Q: The target is the arsenic resistance transcriptional regulator ArsR1 from Fundidesulfovibrio: MKSFPSLFKALSDETRLRIVHLLADGELCVCDLTHALEMPQSTISRHLAHLKNAGLVSDRRHKTWAFYRLADDAPPLAREIVDTLTRHMKTVEPARKDLAALGKYRCCPDRNCEQPPKRGGRS

The starting nanobody, numbered sequentially along its chain: QVQLQESGGGLVQAGGSLRLSCAASGSKISNYVMGWYRQAPGKQRELVAVIYDGDTYYADSVKGRFTISRDNAKNTVYLQMDSLRPEDTAVYYCNADLTGWSSRQYWGQGTQVTVSS

A: All structures and changes in binding here are predictions, not measurements.

Q: What does the replacement Y52->Q in the binder's CDR2 do?

A: Computed binding goes down sharply. Tyrosine rests against the target's helical residues R87 and H88, whereas glutamine keeps only R87, and the binder's neighboring D53 also leaves H88. A flexible polar chain probably covers this surface less well than a flat ring.

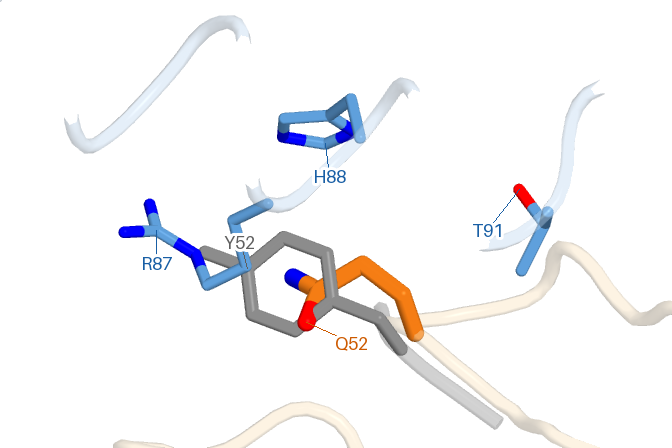
Y52->Q beside the target's R87, H88 and T91, with the old side chain gray, the new one orange and target residues blue. Each close-up shows one of several predicted models, with close polar atoms joined by dashes; the text counts only contacts that most of the models share.

Q: And W101->Y, in CDR3?

A: Computed binding goes up, and this variant becomes the template. Both rings sit among the target's L70, A71, A74, R79 and V82, but tyrosine hydrogen-bonds to the backbone of L56 where tryptophan bonded to that of A71. The binder's T99 and G100 gain hydrogen bonds to the target helix, although its D97 loses a salt bridge to the target's K90. The smaller ring may let the whole loop settle more snugly.

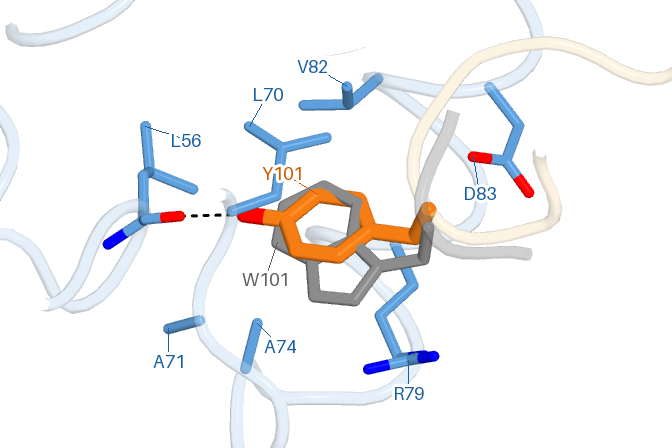
W101->Y among target residues including L56, L70, A71 and V82.

Q: What about D55->S/Y101->W?

A: Computed binding goes down. In CDR2, serine touches the target's T91 just as aspartate did. Tryptophan restores the earlier arrangement, and the binder's T99 loses its hydrogen bonds to the backbone of the target's D83 and R87. That reversal is the likelier cause, though serine could contribute.

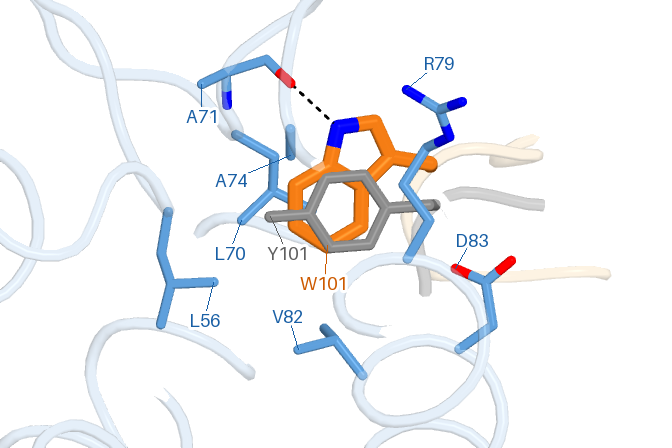
Y101->W with the target's L56, A71, R79 and surrounding residues.

Q: How does Y52->L/S102->N fare?

A: It sends computed binding down. Leucine still meets the target's R87 and H88. In CDR3, however, serine hydrogen-bonded to the target's D83 through both side chain and backbone, while asparagine merely grazes R79. Either the missing ring or those lost bonds could be responsible.

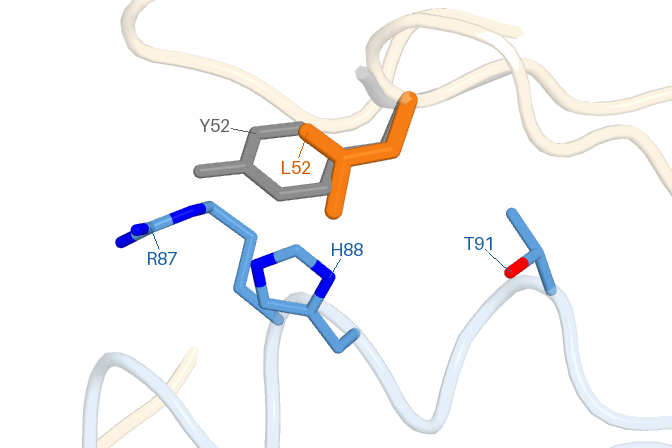
Y52->L next to the target's R87, H88 and T91.

Q: What happens with Y101->R?

A: Computed binding goes a long way down. Arginine gives up tyrosine's bond to the target's L56 and its packing with L70, A71, A74 and V82. It lies against the target's R79 instead, where the like charges probably repel.

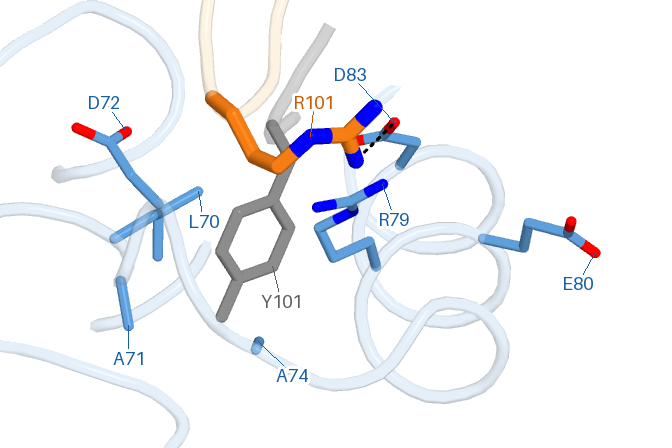
Y101->R near the target's L70, A74, R79 and D83.

Q: And D97->E/T99->G, both in CDR3?

A: Computed binding stays about level, so the template stands. The longer glutamate reaches the target's K90 to form a salt bridge, while remaining near the like-charged D25. Glycine loses threonine's hydrogen bonds and packing along the target's D83, T86 and R87. A gain and a loss may be cancelling.

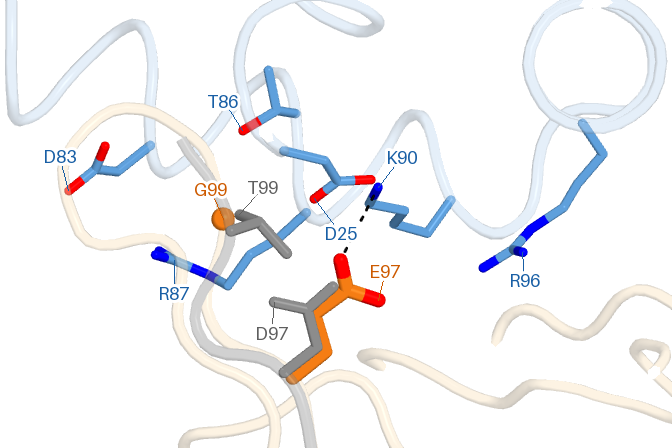
D97->E/T99->G with target residues including D25, T86, R87 and K90.

Q: What does D55->N do by itself?

A: It leaves computed binding essentially unchanged. Asparagine leans on the target's T91 as aspartate did, suggesting that this contact needs no negative charge.

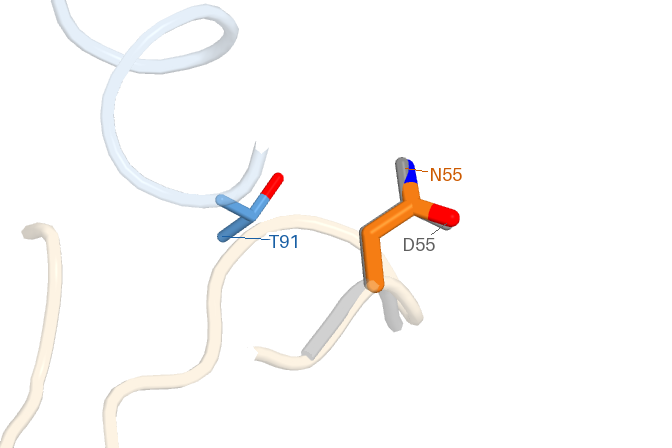
D55->N beside the target's T91.

Q: How about Y52->F/D53->E?

A: Computed binding holds steady. Phenylalanine preserves the packing against the target's R87 and H88, while glutamate only brushes H88, which aspartate rested on. Position 52 seems to depend more on its ring than on its hydroxyl.

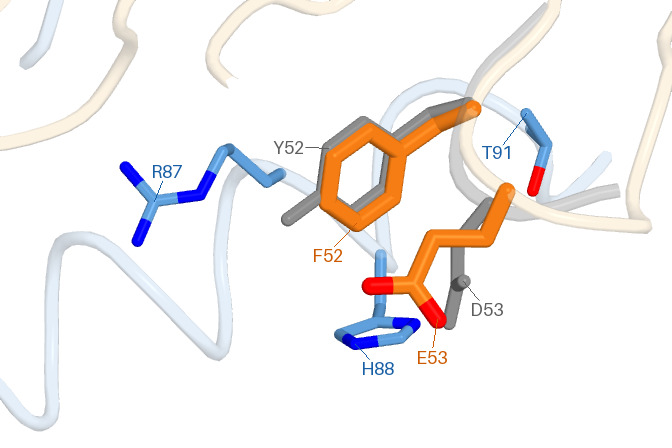
Y52->F/D53->E facing the target's R87, H88 and T91.

Q: What comes of V33->N/V50->Q?

A: Computed binding goes down steeply, and the complex cannot be modelled with confidence. In the template, V33 of CDR1 lies against the target's R87 and K90, and V50 of CDR2 against T91 and R96. Polar amides may suit the carbon-rich parts of those side chains poorly, but the two replacements cannot be separated.

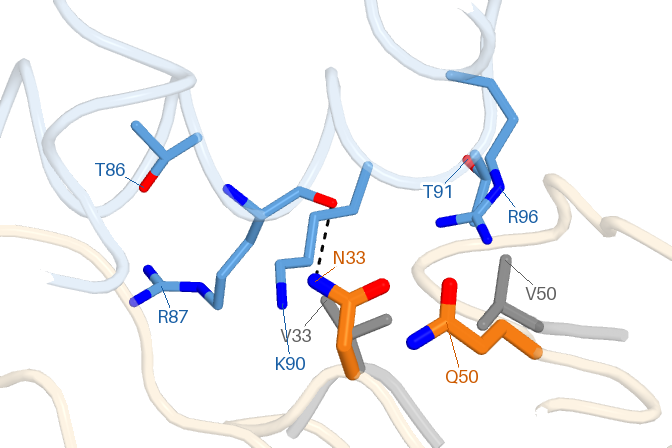
V33->N/V50->Q with the target's R87, K90, T91 and R96.

Q: And D53->I?

A: There is no real change in computed binding. Isoleucine makes only glancing contact with the target's H88, so aspartate's closer packing there appears dispensable.

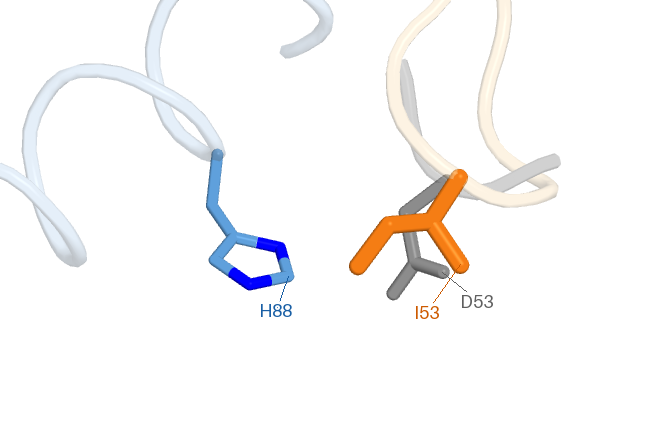
D53->I near the target's H88.

Q: What does Y101->L/Q105->Y give?

A: Computed binding goes far down, with no reliable placement of the binder. Leucine lacks both tyrosine's ring and the hydroxyl available to the target's L56 backbone, while Q105, further along CDR3, had only skimmed the target's D25. That points toward position 101, though a bulky residue at 105 could also interfere.

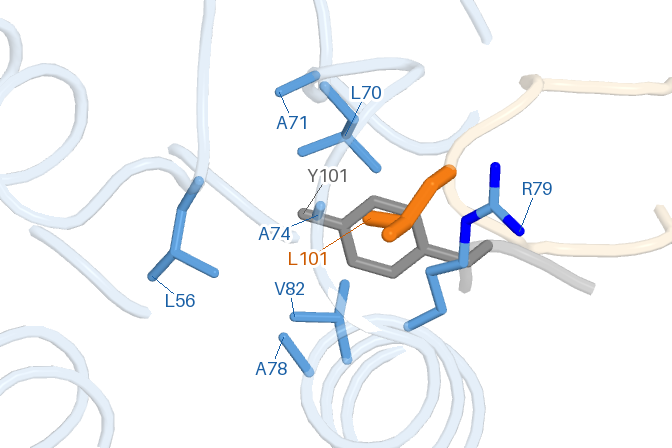
Y101->L among target residues including L56, L70, R79 and V82.

Q: What about D97->E/Q105->K?

A: Computed binding goes up, making this the new template. Glutamate again forms a salt bridge with the target's K90. Lysine forms one with the target's D25, which glutamine scarcely reached, and the binder's S103 gains a hydrogen bond to D25 too. Lysine may also ease the repulsion between the binder's E97 and that aspartate. Neither replacement appears alone, so the gain belongs to the pair.

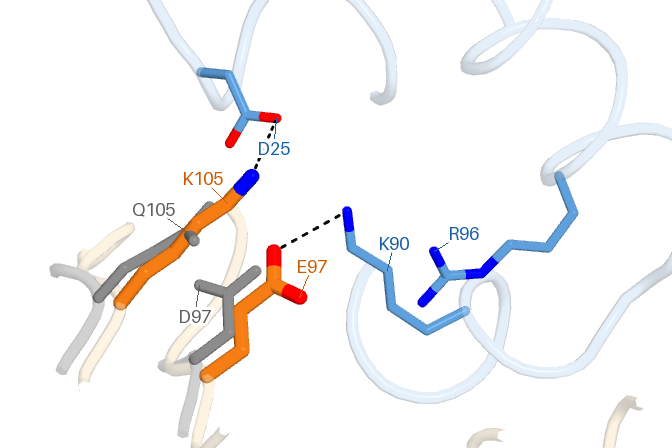
D97->E/Q105->K with the target's D25, K90 and R96.

Q: How does Y101->M compare?

A: It takes computed binding down by a large margin. Methionine still nestles against the target's L56, L70, A74, R79 and V82, but loses contact with A71 and the hydrogen bond to L56. The binder's S103 also loses its bond to the target's D25. Hydrophobic contact alone seems a poor substitute for a rigid ring bearing a hydrogen-bond donor.

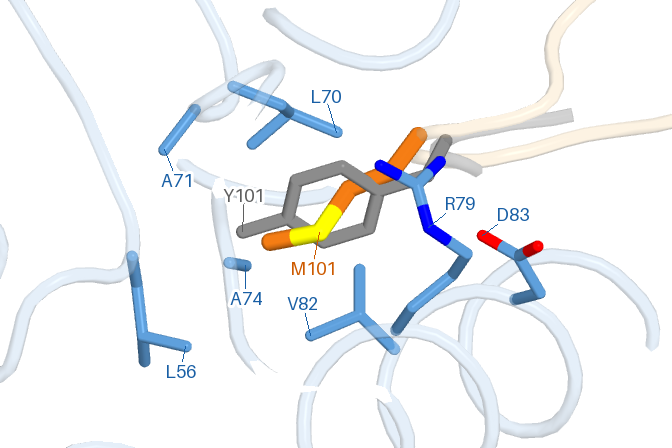
Y101->M surrounded by the target's L56, L70, A71, R79 and V82.

Q: And D53->Y/T99->A?

A: Computed binding is about the same. Aspartate was hardly in reach of the target's H88, and tyrosine finds no lasting partner. Alanine keeps packing against the target's T86 and R87 but loses threonine's hydrogen bonds. Those bonds may matter less than they appear to, or a new salt bridge between the binder's K63 and the target's E93 may compensate.

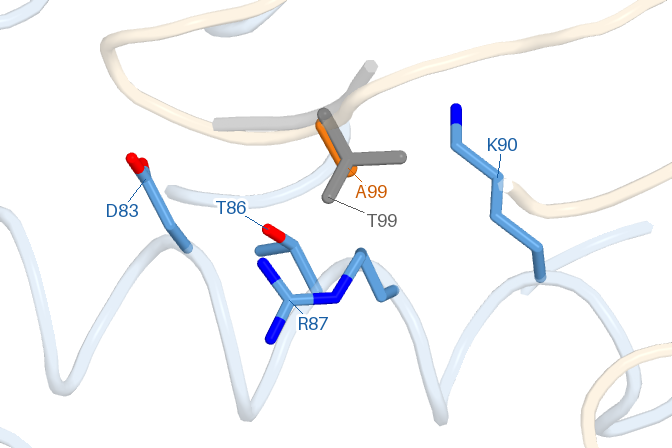
T99->A beside the target's D83, T86, R87 and K90.

Q: What follows from G100->T/Y101->K?

A: Computed binding goes down heavily, and the binder's position becomes uncertain. Glycine's backbone had bonded to the target's T86, and a branched side chain may crowd that close approach. Lysine removes the ring and could bring a positive charge near the target's R79. Both explanations are plausible, and neither is isolated.

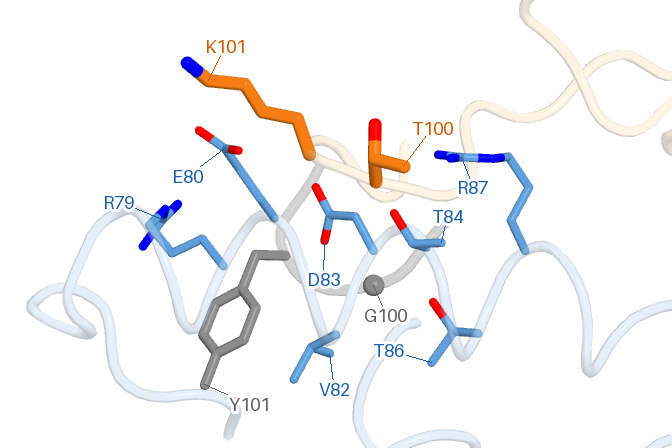
G100->T/Y101->K laid onto the template's pose, near the target's R79, D83 and T86.

Q: What does Y57->W do in CDR2?

A: Computed binding barely moves. Tryptophan covers the target's T91, E93 and R96 as tyrosine did and adds a hydrogen bond to E93. Meanwhile the binder's L47 and V50 lose contact with R96 and T91 respectively, perhaps offsetting the gain.

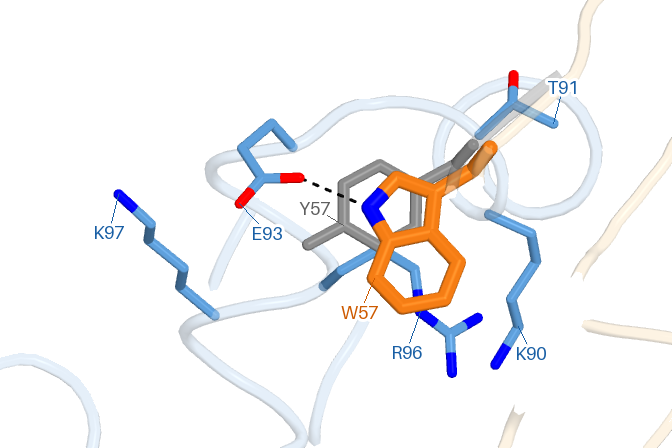
Y57->W against the target's T91, E93 and R96.

Q: Which design comes out best overall?

A: The template carrying D97->E/W101->Y/Q105->K, whose computed binding is far above that of the start, with a confidently modelled interface. Its sequence is: QVQLQESGGGLVQAGGSLRLSCAASGSKISNYVMGWYRQAPGKQRELVAVIYDGDTYYADSVKGRFTISRDNAKNTVYLQMDSLRPEDTAVYYCNAELTGYSSRKYWGQGTQVTVSS

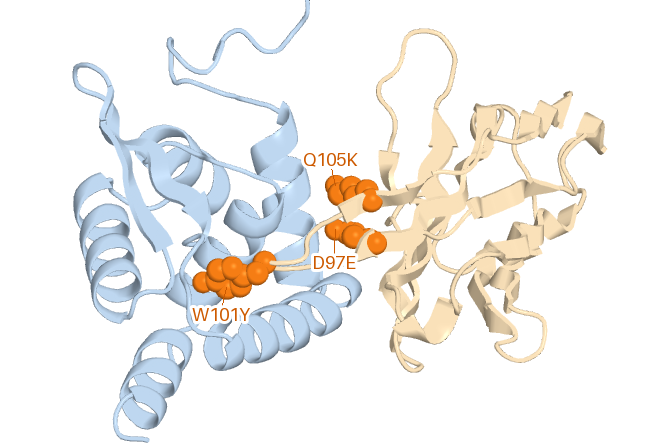
The whole final complex, with the target pale blue, the binder pale orange and the side chains that differ from the start as orange spheres.

Q: What does this target want from a binder?

A: The predictions favor tyrosine at binder position 101, packed among the target's L70, A71, A74, R79 and V82 and bonded to the L56 backbone. Around it, they support keeping the binder's G100 and S102 close to the target's T86 and D83. They also favor the binder's E97 and K105 together, meeting the opposite charges of the target's K90 and D25.

Along the target's R87 to R96 stretch, the preferred pattern is an aromatic ring at binder position 52, tyrosine or tryptophan at 57, and the original valines at 33 and 50. Binder positions 53 and 55 look tolerant, and 99 may be too.

The predictions argue against flexible or positively charged side chains at 101, glutamine at 52, and polar amides replacing both valines.